Q: The target is an Ariadne domain-containing protein from Ecdysozoa: MDKKVEDLQQNSMTWHDAQFLRDAVDSLSKSRRTMMYTYVFAFYLKRNNHAEIFETNQRDLEMATEQLSGYLEQDMDEEDPKTLKQKIQDKCRYIEHRRKVLMNHCSEGNEQEIWEFSE

The starting minibinder is: MSAIEKIEALDKKLDRGGFTKLAAQMIAAHPKTADKKIDLFLAVNKELGGKDNEEYKKLLKEYVEEKLNQ

The predicted pose of the binder on its target:
Amino acid sequence: MDKKVEDLQQNSMTWHDAQFLRDAVDSLSKSRRTMMYTYVFAFYLKRNNHAEIFETNQRDLEMATEQLSGYLEQDMDEEDPKTLKQKIQDKCRYIEHRRKVLMNHCSEGNEQEIWEFSE
Amino acid sequence: MSAIEKIEALDKKLDRGGFTKLAAQMIAAHPKTADKKIDLFLAVNKELGGKDNEEYKKLLKEYVEEKLNQ
């Protein structure tokens, strides 16, 4: 009886951990795809006040992405699993928020014609 | 459907946050270097595991043509 309950709890924990980690890997991948496009955009972007703000937001997203990568490389045994999981999930939410801010800045700047592009 | 509407649909389909539209506008801003930039964005699209690379190229060229004829 107790072994069956323990097995079910262990399987539930494993399945749950796999899903949360899969979500984090997806967040990391999506962020890196966004950053790749923004590097090309920034390369051809003439400097002005809006370009400086964009590049600051780009660096913020890059830093958060590397922090998430670092959390995922951490040994789960080295820290309380609940604490590490919370750090990862919080970072994923932050990354998605900053990713959307960056994308909206590009889009709004396009509509307002504030971007100047080099040859 | 206009080229810009098709580009917006592709960006949504690929979850690119409007970067196909942005790429198209960058390319159209300097027609003399358009082919160079188109090749760059095709390479980026391929690196990101992009599907429909020929559709991506076609839409970028169609947008540039539309802007040149305005």

A: Every structure and effect on binding described here is computed rather than measured.

Q: Binder R16 hydrogen-bonds to target Y37, and binder L48 rests against target R33, M36 and Y37. With R16→D and L48→P, would binding remain the same?

A: No, it is predicted to decrease, so the starting design remains the incumbent. No reliable placement emerges. Proline may disrupt the binder's third helix, though either mutation could be responsible.

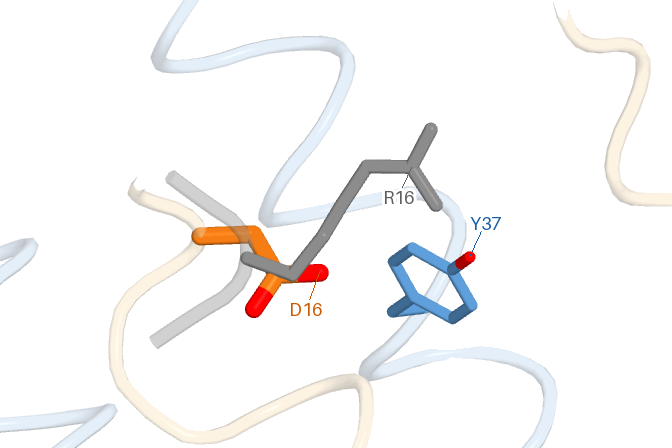
R16→D overlaid on the earlier pose near target Y37, with the old side chain gray, the new one orange and the target blue. Here and below, any dashes link polar atoms that lie close in one sampled model; the text goes by what most predictions agree on, which may be fewer bonds.

Q: Binder L40 lies against target V40 and Y44. Is binding better or worse after L40→A?

A: Better, by prediction, and the mutation is kept. Alanine only grazes target V40, while binder K37 gains contact with target E119. Less bulk may let the helix settle differently.

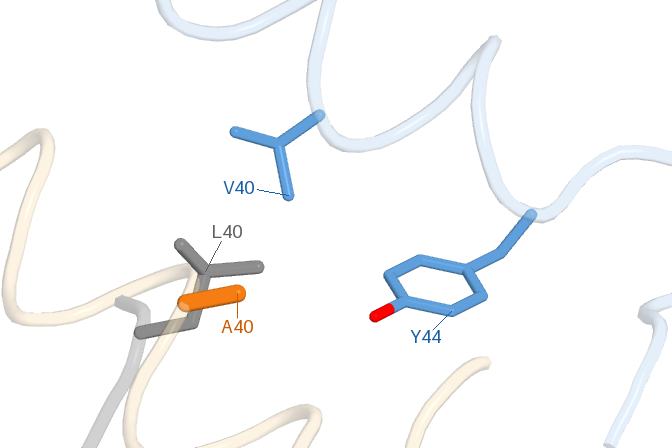
L40→A beside target V40 and Y44.

Q: Binder Q25 hydrogen-bonds to target N110, and binder T33 touches target E119. How does binding shift with Q25→R and T33→S?

A: It shifts upward in the model, and both carry forward. Both positions still touch those partners, and arginine adds a salt bridge to target E113, a plausible contributor.

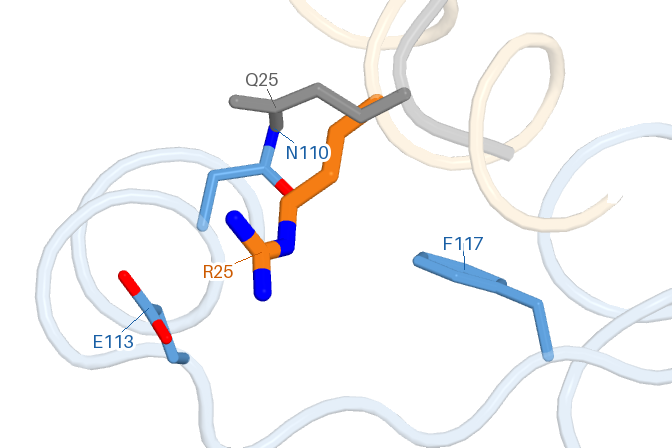
Q25→R with target N110, E113 and F117.

Q: Binder M26 nestles among target V40, F41, Y44 and F117, while binder S33 meets target E119 and binder N45 hydrogen-bonds to target Y37. Would M26→I, S33→A and N45→D leave binding unchanged?

A: No, predicted binding falls sharply, with no dependable pose. Branched isoleucine may fit poorly where flexible methionine sits, but its effect isn't isolated.

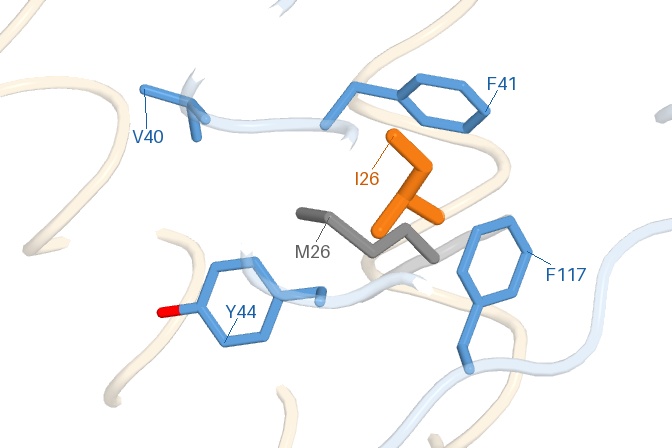
M26→I among target V40, F41, Y44 and F117.

Q: Binder R25 touches target N110 and pairs with E113. Would the binder bind better or worse after R25→T?

A: Worse, the prediction says. Threonine hydrogen-bonds to target N110 but gives up the salt bridge, and binder L22 loses its backbone bond to that asparagine. Those losses probably outweigh the gains.

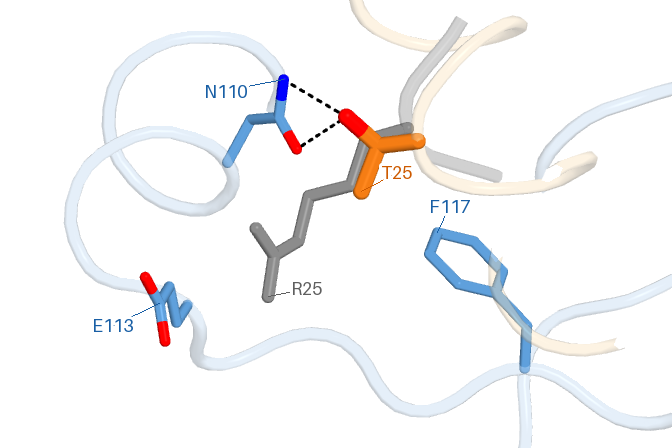
R25→T near target N110, E113 and F117.

Q: Binder K13 has no lasting target contact, and binder N45 bonds to target Y37. How does binding move, if at all, with K13→N and N45→R?

A: Steeply downward in the model, and the candidate cannot be placed reliably. Arginine may be too long for asparagine's spot, though the loop mutation could also matter.

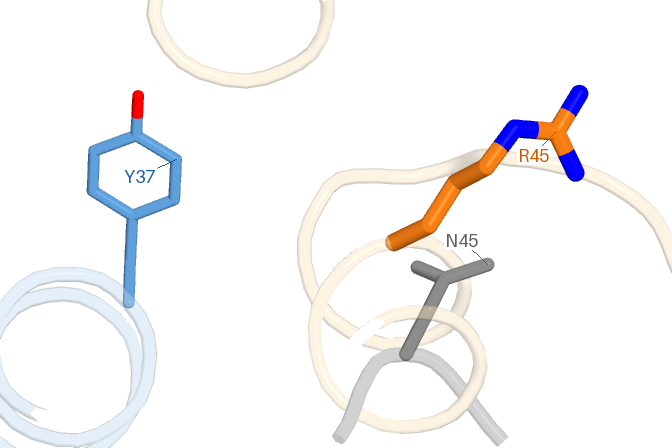
N45→R beside target Y37.

Q: Binder F19 contacts target T34, Y37 and M103, and binder V44 covers target M36, Y37 and V40. Would binding hold with F19→Y, V44→A and, again, N45→R?

A: No, a large drop is predicted, without a trustworthy pose. N45→R is shared with the previous candidate, which makes it a suspect without proving it responsible.

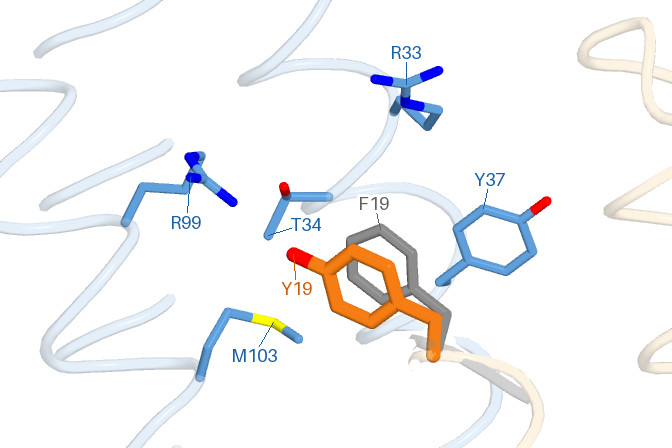
F19→Y overlaid on the earlier pose, with target R33, T34, Y37, R99 and M103.

Q: Binder K12 sits in a loop without a regular target partner. Better or worse after K12→D?

A: Predicted binding is worse, so lysine stays. Aspartate finds no partner either, and the contacts don't explain the decline.

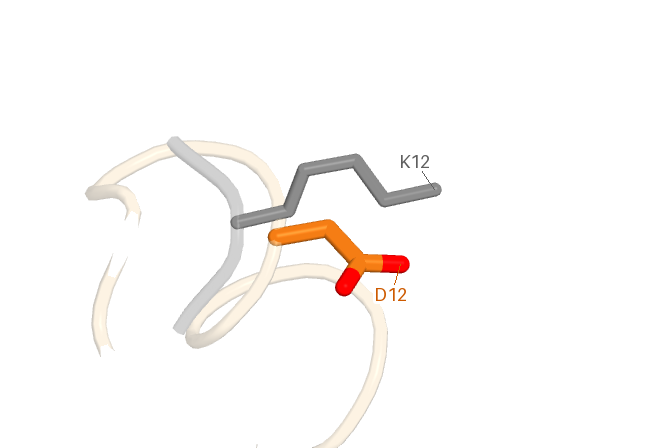
K12→D, with no target residue close enough to draw.

Q: Binder L14 has no stable contact, binder R16 now only brushes target Y37, and binder L48 leans on target R33, M36 and Y37. Which way does binding go with L14→D, R16→E and L48→V?

A: Upward, as computed, making this the incumbent. Valine keeps leucine's partners, while binder D14 and E16 skim target M103 and Y37, respectively. The benefit may be indirect: binder D15 gains a hydrogen bond to target T34 and a salt bridge to R99, and binder K12 pairs with target E111.

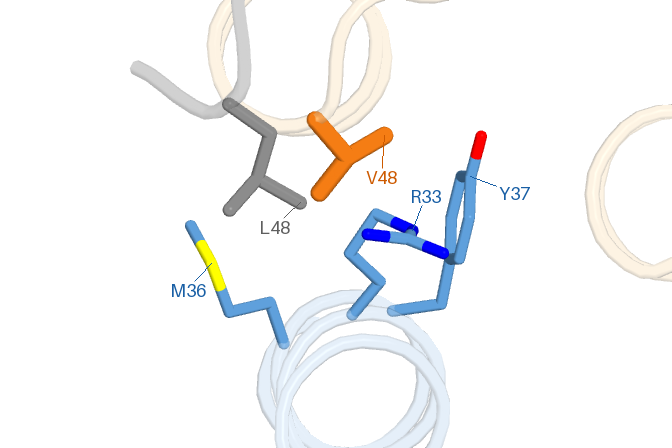
L48→V against target R33, M36 and Y37.

Q: Binder K12 now touches target S107 as well as E111, while binder G18 has no consistent contact. Would binding stay the same with K12→D and G18→V?

A: No, it is expected to increase, and both are kept. Aspartate hydrogen-bonds to target S107, despite the like charge of nearby E111. Valine lightly meets target M103, C106 and S107, and binder D15 and E16 form salt bridges with target R33. Replacing glycine may fill a gap, but the background has changed since K12→D was tried alone, so credit is uncertain.

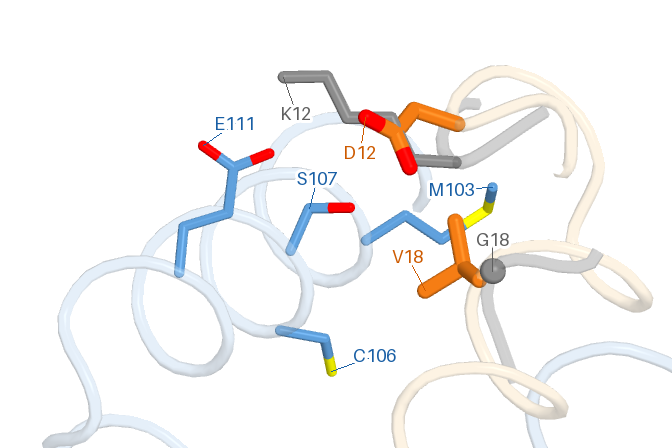
K12→D and G18→V with target M103, C106, S107 and E111.

Q: Binder H30 bonds to the backbone of target F117 and touches S118 and E119; binder A40 grazes target V40. Better or worse with H30→N and A40→W?

A: Neither, predicted binding is similar, and the incumbent stays. Asparagine retains only target E119, while tryptophan reaches target V40, F43 and Y44. Losses and gains may cancel.

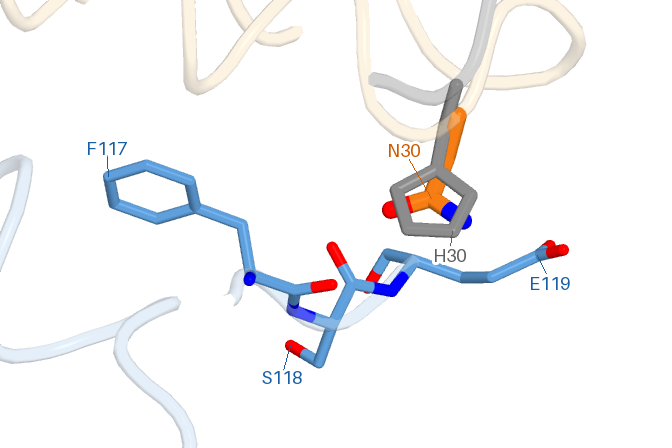
H30→N near target F117, S118 and E119.

Q: Binder D12 bonds to target S107. Binder K37 lies along target Y44 and E119 and bonds to the S118 backbone. How does binding respond to D12→L and K37→E?

A: It shifts downward in the prediction. Leucine has no steady partner, and glutamate hydrogen-bonds to target Y44 but loses S118 and E119. Repulsion from that acidic end of the target may contribute.

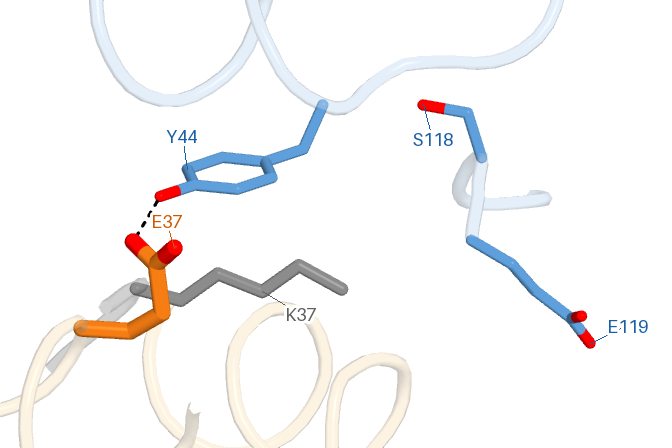
K37→E with target Y44, S118 and E119.

Q: Binder R25 now rests on target N110 and bonds to its backbone. If R25→T were the only difference from this incumbent, would binding remain the same?

A: Yes, about the same is predicted, and arginine stays. Threonine bonds to target N110 and touches F117. Arginine no longer pairs with target E113 here, which may be why replacing it costs less than before.

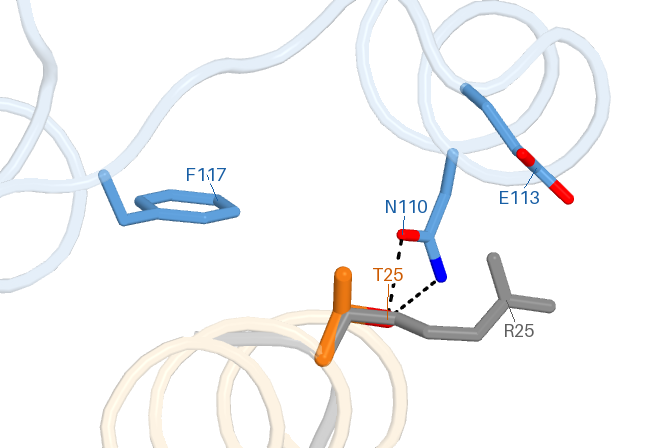
R25→T beside target N110, E113 and F117.

Q: Binder E16 pairs with target R33. Binder V48 bonds to that arginine through its backbone and contacts target M36 and Y37. Is binding better or worse after E16→M and V48→W?

A: Worse, apparently, in the model. Methionine cannot keep the salt bridge, and tryptophan lies against target R32, R33 and M36, leaving Y37. Lost charge or excess bulk could be responsible.

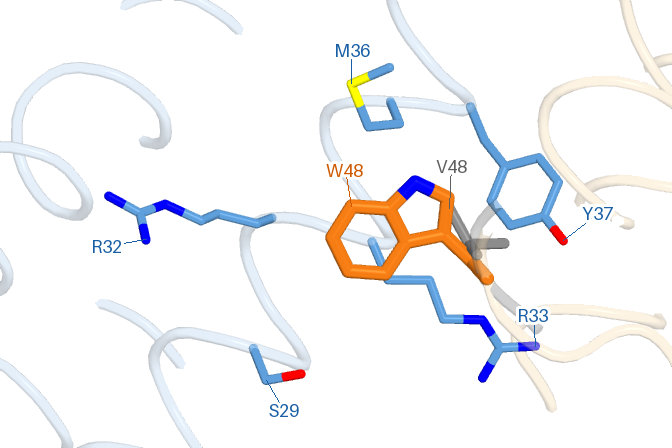
V48→W among target S29, R32, R33, M36 and Y37.

Q: Binder D12 bonds to target S107, and binder F19 sits against target Y37, T38, F41 and C106. Does binding shift with D12→Y and F19→I?

A: No appreciable shift is predicted, so neither is adopted. Tyrosine contacts target S107 and E111 and bonds to N110, perhaps offsetting the smaller isoleucine, which meets target Y37 and M103.

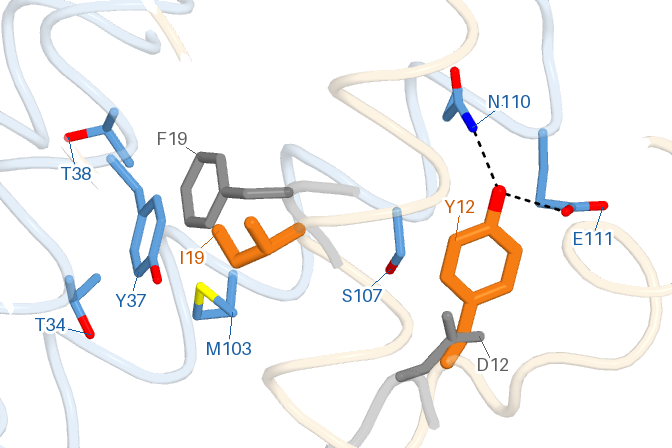
F19→I and D12→Y with target T34, Y37, T38, M103, S107, N110 and E111.

Q: Binder H30 bonds to the backbone of target F117, and binder V44 covers target M36, Y37 and V40. Would binding be unchanged by H30→F and V44→A?

A: Yes, roughly, as modelled, and the incumbent stands. Phenylalanine loses the hydrogen bond but still touches target S118 and E119; alanine just brushes target M36 and V40. Neither that bond nor valine's bulk seems essential.

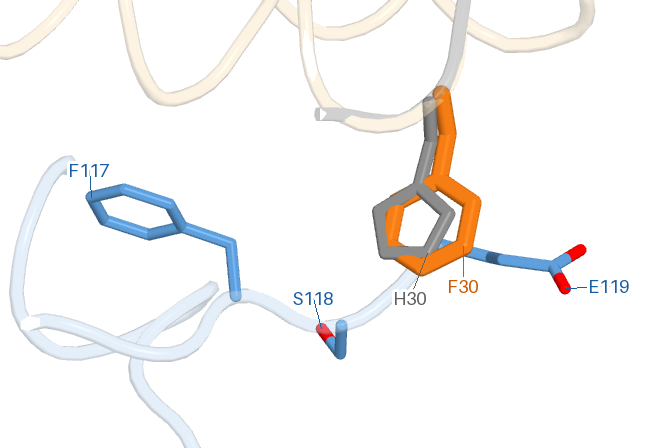
H30→F beside target F117, S118 and E119.

Q: Binder M26 rests against target Y44 and F117, and binder A40 skims target V40. Better or worse after M26→K and A40→V?

A: Far worse, by prediction. Lysine reaches the same rings, valine makes no lasting contact, and binder A29 and H30 lose their hold on target F117. Partly burying a charge may be costly, although valine could share the blame.

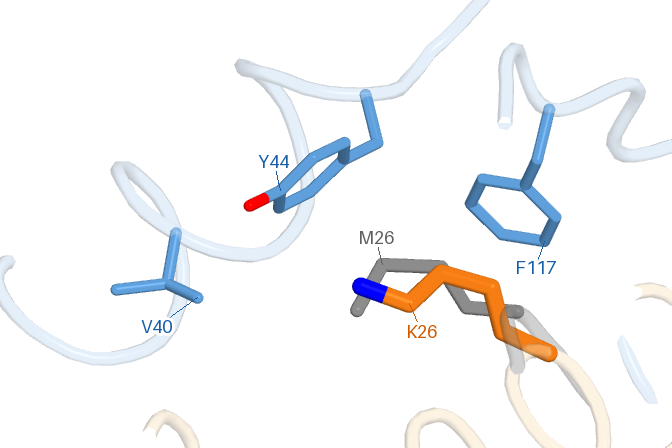
M26→K with target V40, Y44 and F117.

Q: Which design comes out best?

A: The one carrying K12→D, L14→D, R16→E, G18→V, Q25→R, T33→S, L40→A and L48→V, predicted to bind far better than the start: MSAIEKIEALDDKDDEGVFTKLAARMIAAHPKSADKKIDAFLAVNKEVGGKDNEEYKKLLKEYVEEKLNQ

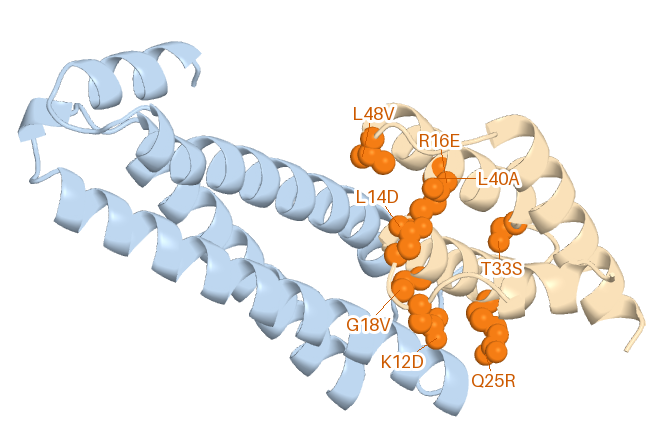
The final complex, target pale blue and binder pale orange, with side chains that differ from the start as orange spheres.

Q: What does this target want from a binder?

A: The predictions favor a nonpolar core on two helices. Binder F19, L22 and M26 cover target Y37, F41, Y44, C106 and F117, while binder F41, V44 and V48 gather around target Y37, which also hydrogen-bonds to binder N45. At the edges, they favor acidic side chains at binder 15 and 16 facing target R33, lysine at binder 37 near target E119, and a hydrogen-bond donor at binder 25 for target N110. Alanine is preferred to leucine at binder 40, and binder 19, 30 and 44 tolerate some variation.

They disfavor candidates with lysine or isoleucine at binder 26, a charge at 45, glutamate at 37, or proline or tryptophan at 48. Each of those appears only alongside other mutations, so the individual warnings remain inferences.